User: The target is an MmcQ-like protein from Actinomycetota, with this sequence: MTRDLLVQICLEQPEAIEDFPFGEHVSVFKVGGKMFALLPFGSDVVSVTVKCDPGKAESLRQKYSAVRASNFHKKHWNRVFLDGSIPLKEIQEWIEDSYDLVVDNLPKTLRSRLQQEIRDLGD

The starting binder is a nanobody, numbered sequentially along its chain: QVQLVQSGGGLVQAGGSLRLSCAASVRLDLGWLLGWYRQAPGKQRELVADILGNSVMDYADSGKGRFTISRDNAKNTVYLQMNRLKPEDTAVYYCHAGDIVRPDLEAWGQGTQVTVSS

Predicted starting complex, target first:
């Protein structure tokens, strides 16, 4: 249930796709060929890994025990455990922020088109 | 249980090259983060390079442009090609493997000395 809701949030982002570049046990959500969220299967506690600016990523890890450094590229990625301590609304916002960060670093033409589409959706 | 066996290393003149190898005892699919760390005397172990899947690579600034990480899935082996070696690259080099989602699933290689003489 909770995992399916996170999948829905990820796929609602403009032109987001689900892919499995690291095997069947983890969903990877991409825009413009770049990852913005990772969502494992089969864990007792659902988690999502999202991109975040390094300063904010560190601050969130200090603020929330359910926010951990990712196993990869630890400066820019946080793993968020849905253990009930963090409202889903905040986790949704972090997924959307991650998507926006990834879009901000895409090639100019694609970046401009996607940023306009995000603005039209009324984020 | 993953075991990592390293080979390569040794003594090399400044400006030279070395290729470090690390073979895993079991098949490591693309969901494993594979990497190389190093530790010089009196310093903390630091990341040199890692690779996730076949193409998501991260390099430390100290070796960027000189070092290349790669993997050979058929041989279950990860490599570190080190070019234009400098005396400050002298350290014990360790390979590491960790599951992308379960951090307690990891292994370290035994370490290999790299010594770069001036």
């Amino acid at each position: 249930m909770t995992r399916d809701l996170l999948v829905q949030i990820c796929l609602e982002q403009p032109e987001a796709i689900e892919d499995f570049p690291f095997g069947e046990h983890v969903s990877v959500f991409k825009v413009g060929g770049k990852m913005f969220a990772l969502l494992p299967f089969g864990s007792d506690v659902v988690s999502v890994t999202v991109k975040c600016d390094p300063g904010k990523a560190e601050s969130l890890r200090q603020k929330y025990s359910a926010v951990r450094a990712s196993n990869f590229h630890k400066k820019h990625w946080n793993r968020v455990f849905l253990d009930g301590s963090i409202p889903l609304k905040e986790i949704q916002e972090w997924i959307e922020d991650s998507y926006d960060l990834v879009v901000d670093n895409l090639p100019k033409t694609l970046r401009s088109r996607l940023q306009q589409e995000i603005r039209d959706l009324g984020d | 249980q993953v075991q990592l066996v390293q080979s390569g290393g040794g003594l090399v003149q400044a400006g030279g090259s070395l290729r470090l190898s690390c073979a895993a005892s079991v098949r490591l699919d693309l969901g494993w983060l594979l990497g190389w760390y190093r530790q010089a005397p009196g310093k903390q172990r630091e990341l040199v390079a890692d690779i996730l899947g076949n193409s998501v690579m991260d390099y430390a600034d100290s070796g960027k442009g000189r070092f290349t990480i790669s993997r050979d899935n058929a041989k279950n082996t990860v490599y570190l090609q080190m070019n234009r070696l400098k005396p400050e690259d002298t350290a014990v080099y360790y390979c590491h493997a960790g599951d992308i989602v379960r951090p307690d699933l990891e292994a370290w290689g035994q370490g290999t000395q790299v010594t770069v003489s001036s």

What is the site like?

Expert: The target's strands supply V26, M35, L38, R68, R79 and F81, while its loops supply F22 and the stretch from S70 to K74, including N71, F72 and H73. All structures and binding changes discussed here are computed rather than measured.

User: Does the G31Y/D58Y design outperform the start?

Expert: No, it is predicted to underperform, so the start remains the reference. Originally, G31 in CDR1 forms a backbone-to-backbone hydrogen bond with target F22, and D58 in CDR2 rests against target H73. With both tyrosines, no reliable pose emerges. The rings may be hard to accommodate, but neither edit can be singled out.

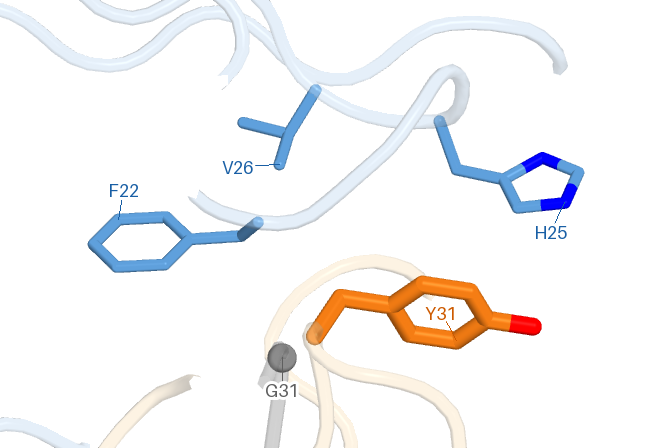
G31Y near target F22, H25 and V26, with the old side chain gray, the new one orange and target residues blue. The close-ups each come from a single predicted structure, whose polar contacts are dashed; the text goes by what most predictions agree on, which may be fewer bonds.

User: Describe the change in predicted affinity from D58V.

Expert: Predicted affinity falls, and the edit is dropped. Valine replaces the carboxylate beside target H73 with a small hydrophobic group. The resulting pose is uncertain, so the contacts offer no explanation.

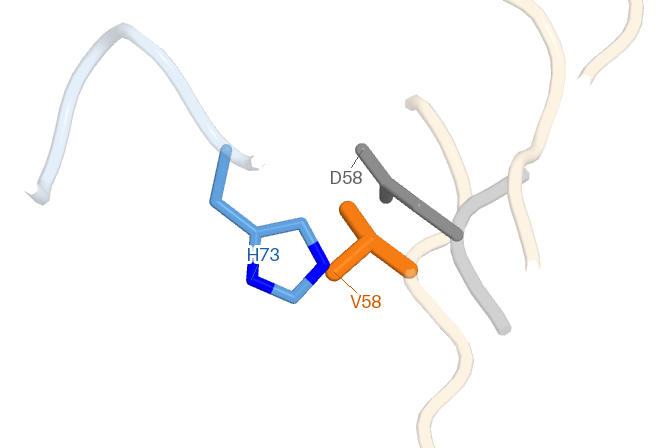
D58V beside target H73.

User: How would you characterise the impact of L105D on the bound state?

Expert: The modelled bound state is destabilised, so leucine stays. L105 in CDR3 has no consistent target contact, yet with aspartate the nanobody cannot be placed reliably. An indirect effect on the loop's shape is possible.

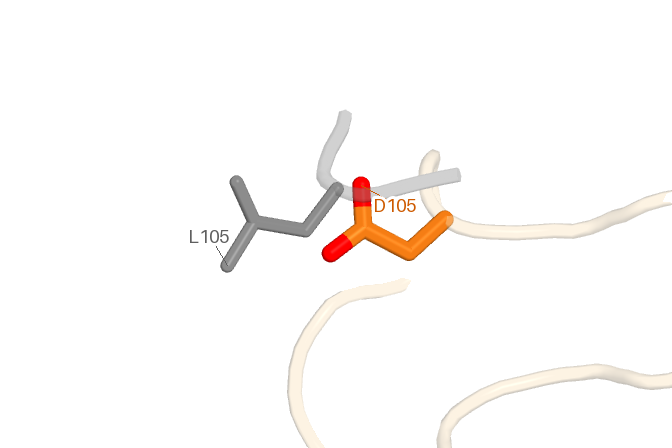
L105D, with no target residue close enough to draw.

User: What's the verdict on L30I/D99S?

Expert: Unfavourable, with weaker predicted binding, and neither edit is kept. In the reference, binder L30 lies against target F22, and the backbone of binder D99 hydrogen-bonds to target N71. The variant has no dependable pose. Altered branching in CDR1 or lost charge in CDR3 could be responsible.

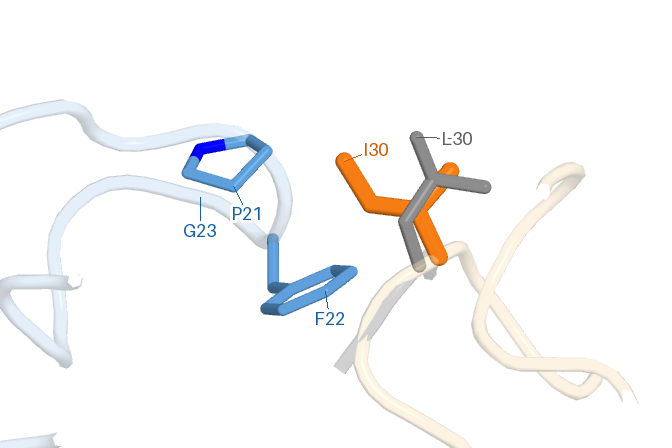
L30I near target P21, F22 and G23.

User: Does G31T/P103I outperform the reference?

Expert: Yes, it is predicted to, and it becomes the reference. Binder P103 leans on target N71, whereas I103 reaches target R68, R79 and F81 and hydrogen-bonds to N71 through its backbone. Replacing proline frees a backbone NH, and isoleucine plausibly suits the aromatic ring and arginine stems.

Binder T31 only grazes target F22 and V26, losing glycine's backbone bond. The pose also shifts, and binder Y37 meets target H73. The edits arrive together, so neither earns sole credit.

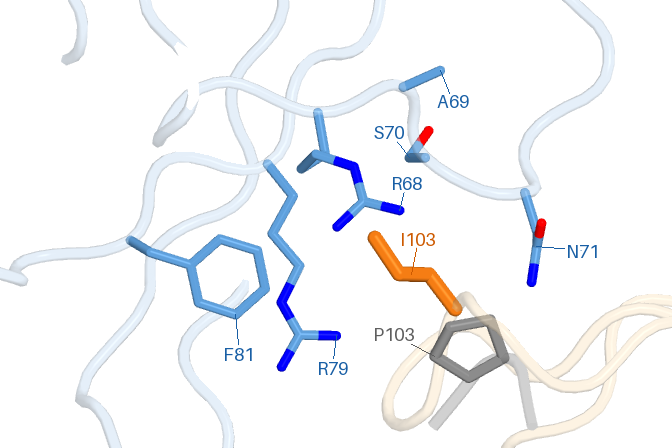
P103I among target R68, N71, R79 and F81.

User: What happens to predicted affinity with T31F/I100W?

Expert: It falls sharply, and the reference stands. Beforehand, binder T31 brushes target F22 and V26, while binder I100 contacts target F72 and bonds through its backbone to target R79. With the large aromatics, no clear pose is found, perhaps because one or both crowd the interface.

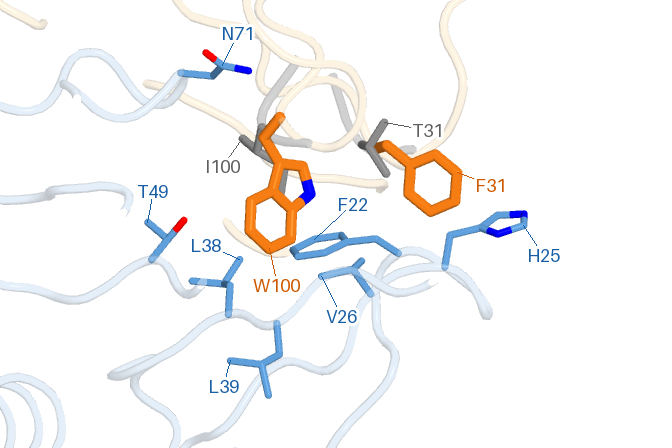
T31F/I100W with target F22, V26, L38 and N71.

User: How does D99L/I100L affect the bound state?

Expert: It is strongly destabilised in the prediction, so both edits are discarded. The reference's backbone bonds to target N71 at position 99 and to target R79 at position 100. The variant's placement is unresolved. Although leucine keeps those backbone groups, the new side chains might change how CDR3 presents them.

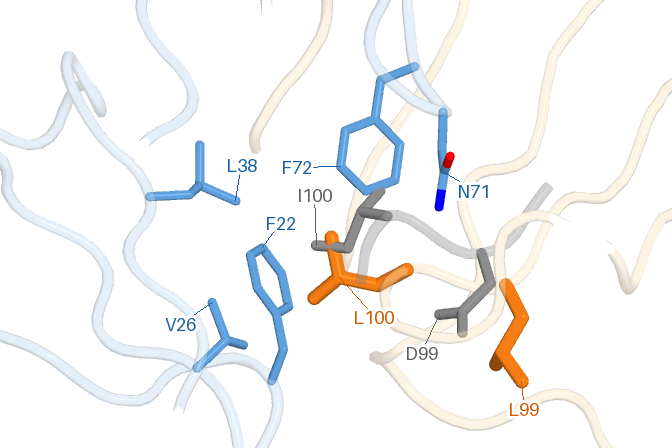
D99L/I100L near target F22, L38, N71 and F72.

User: And the verdict on D50E/I100L?

Expert: Unfavourable: predicted binding weakens, and the reference is retained. Binder L100 preserves isoleucine's contact with target F72 and its backbone bond to target R79. In CDR2, D50 skims target H73, and the longer E50 skims F72 as well. Such similar contacts do not explain the loss.

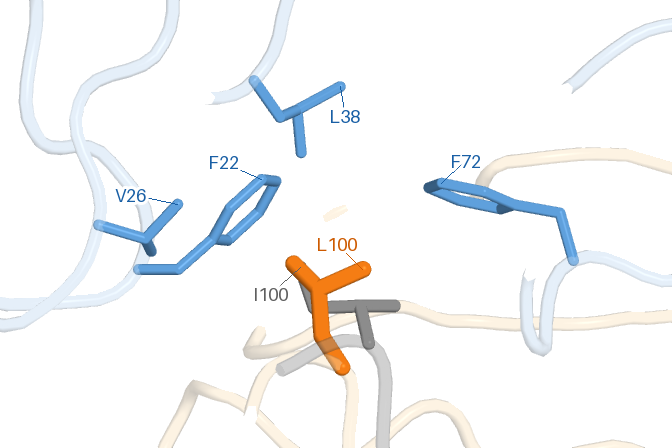
I100L among target F22, V26, L38 and F72.

User: Does D58Y alone beat the reference?

Expert: No, it underperforms in the prediction and is set aside. Binder D58 now only brushes target K74, while Y58 lies against target H73 and K74. Binder V56 gains target F22, but binder Y37 loses H73. The larger ring seems to rearrange the contacts without a net benefit.

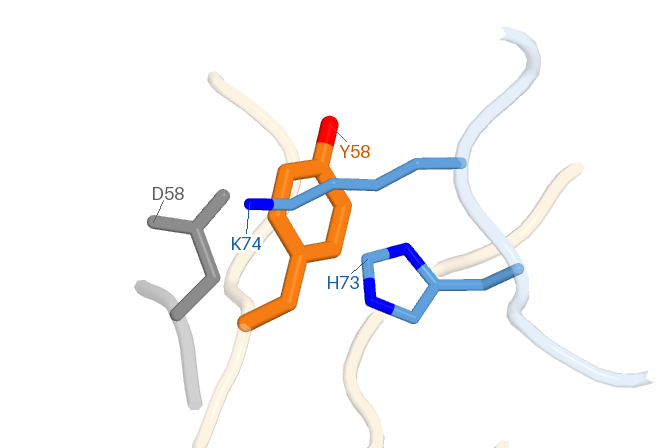
D58Y beside target H73 and K74.

User: Describe the change in predicted affinity from L33S.

Expert: Predicted affinity rises greatly, making this the reference. Both leucine and serine at this CDR1 position touch target F72, so the contact changes lie elsewhere. Binder D50 gains a hydrogen bond to the backbone of target H73, binder V56 meets target F22, and binder E106 forms a salt bridge with target K74. Binder Y37 loses H73. The smaller side chain may let the surrounding surface settle closer.

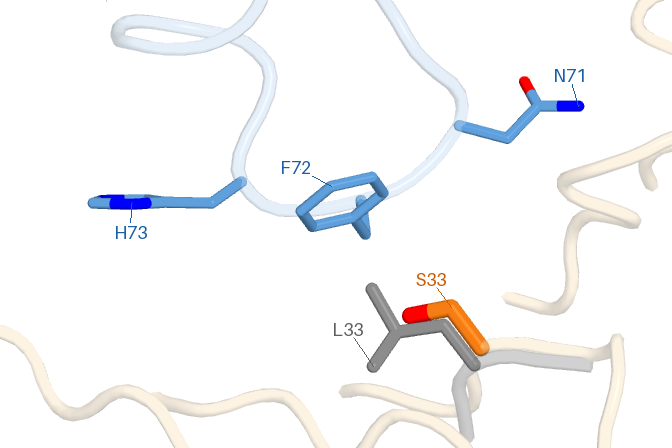
L33S beside target N71, F72 and H73.

User: What is the impact of S33L/I103E on the bound state?

Expert: The modelled complex is greatly destabilised, so S33 and I103 stay. Binder E103 hydrogen-bonds to target S70 and N71 and forms a salt bridge with target R79, but gives up isoleucine's packing against R68 and F81. Binder L33 still touches target F72, now joined by binder M57. Binder L47 and D50 lose their contacts with target H73, and binder V56 loses target F22.

Restoring leucine undoes a large predicted gain, so glutamate cannot be assigned the blame.

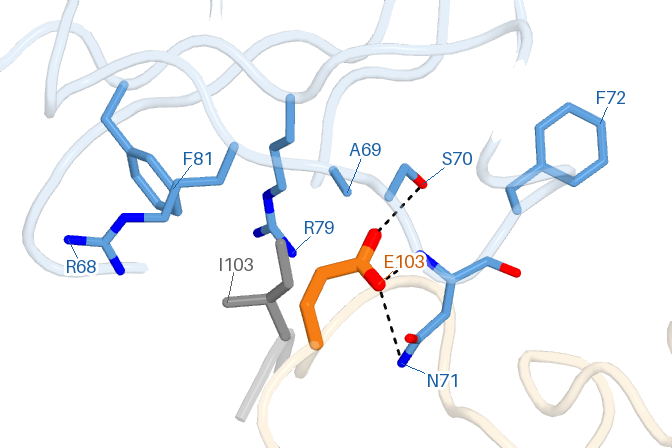
I103E among target R68, S70, N71, R79 and F81.

User: What's the verdict on D58V in the current reference?

Expert: Favourable: predicted binding improves greatly, and the edit is carried forward. Here binder D58 touches and hydrogen-bonds to target H73. Valine trades that bond for packing against both F72 and H73. Binder S33 gains a hydrogen bond to the backbone of target N71, binder D50 meets target F72, and binder L52 reaches target M35, although binder I100 loses F72.

The same edit lowers predicted affinity in the starting design. The intervening edits probably position CDR2 where valine can fit against these rings.

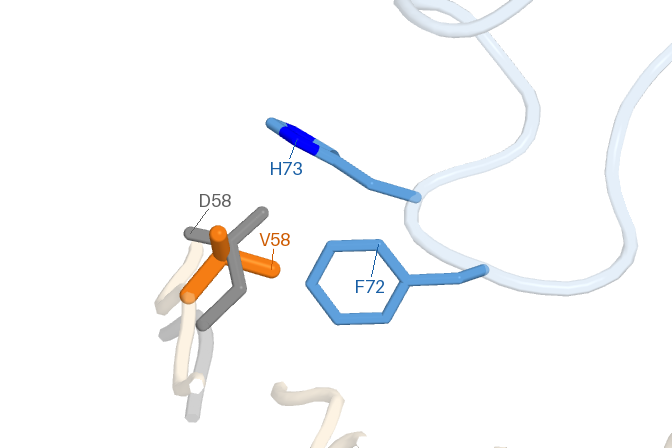
D58V beside target F72 and H73.

User: Does I100K outperform this reference?

Expert: No, it is predicted to do far worse, and isoleucine stays. Binder I100 bonds to target R79 through its backbone, while the lysine design has no trustworthy pose. A charge may be poorly tolerated near hydrophobic target residues such as F22, L38 and F72.

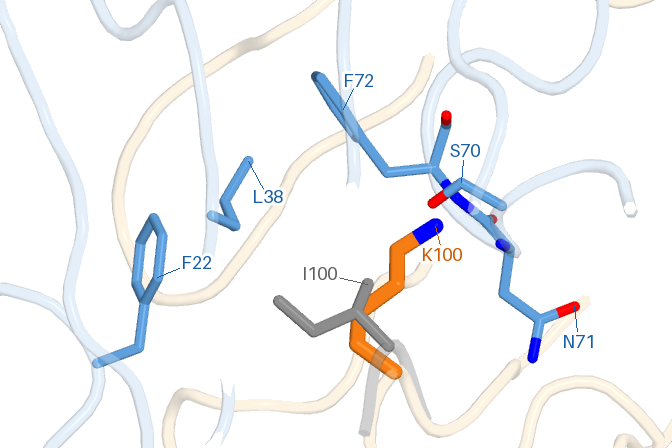
I100K laid onto the earlier design's pose, near target F22, L38, N71 and F72.

User: How does predicted affinity respond to D50E/V58T?

Expert: It falls, and neither edit is adopted. Binder E50 keeps aspartate's packing against target F72 and its bond to the H73 backbone. Binder T58 retains H73 but loses F72. Also lost are binder S33's bond to target N71, binder L52's contact with target M35 and binder I103's with target F81. Either glutamate's length or threonine's polarity could disturb the fit.

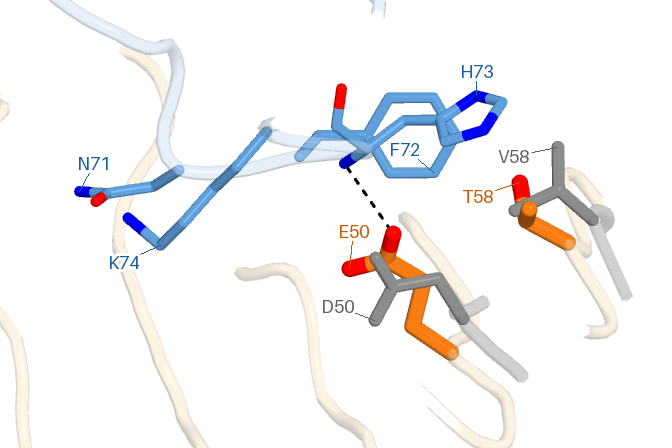
D50E/V58T with target N71, F72, H73 and K74.

User: How would you characterise the effect of L30N on the bound state?

Expert: The modelled bound state is about as stable as before, and the reference keeps leucine. Both L30 and N30 in the binder rest against target F22, suggesting that this contact does not require a hydrophobic side chain.

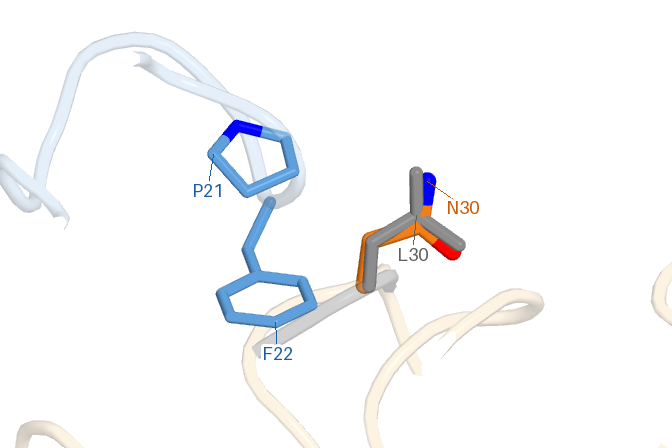
L30N beside target P21 and F22.

User: Which design comes out best overall?

Expert: G31T/L33S/D58V/P103I has a confidently modelled interface and far better predicted binding than the start. Its sequence is: QVQLVQSGGGLVQAGGSLRLSCAASVRLDLTWSLGWYRQAPGKQRELVADILGNSVMVYADSGKGRFTISRDNAKNTVYLQMNRLKPEDTAVYYCHAGDIVRIDLEAWGQGTQVTVSS

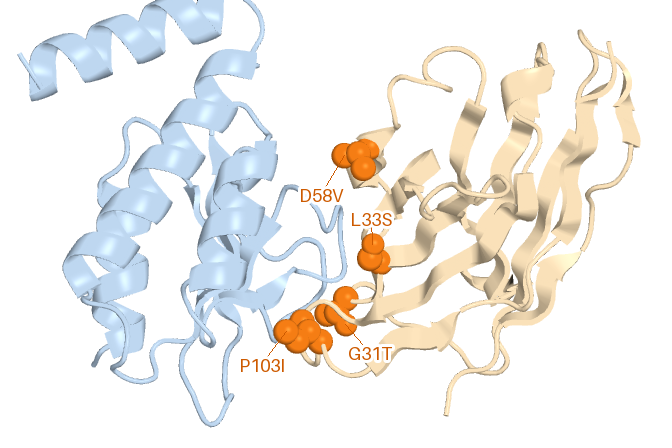
The whole final complex, with the target pale blue, the binder pale orange and side chains that differ from the start as orange spheres.

User: What does this target want from a binder?

Expert: The predictions favour a close fit around the target loop from N71 to K74. On the binder, that means a small serine at 33, aspartate at 50 bonding to the loop's backbone, and, once the other retained edits are present, valine at 58. Hydrophobic binder residues L52 and V56 cover target F22 and F72, while position 30 accepts leucine or asparagine.

In CDR3, they favour backbone bonds from positions 99 and 103 to target N71, and from 100 and 101 to target R79. Binder I103 supplies nonpolar packing against target R68, R79 and F81, and the acidic binder residues D104 and E106 pair with target R68 and K74, respectively.

They favour keeping binder I100 and L105, and disfavour lysine at 100, aspartate at 105, tyrosine at 58 and a return to leucine at 33. Aromatics at 31, glutamate at 50 and replacements for D99 also warrant caution, though that evidence comes only from paired edits.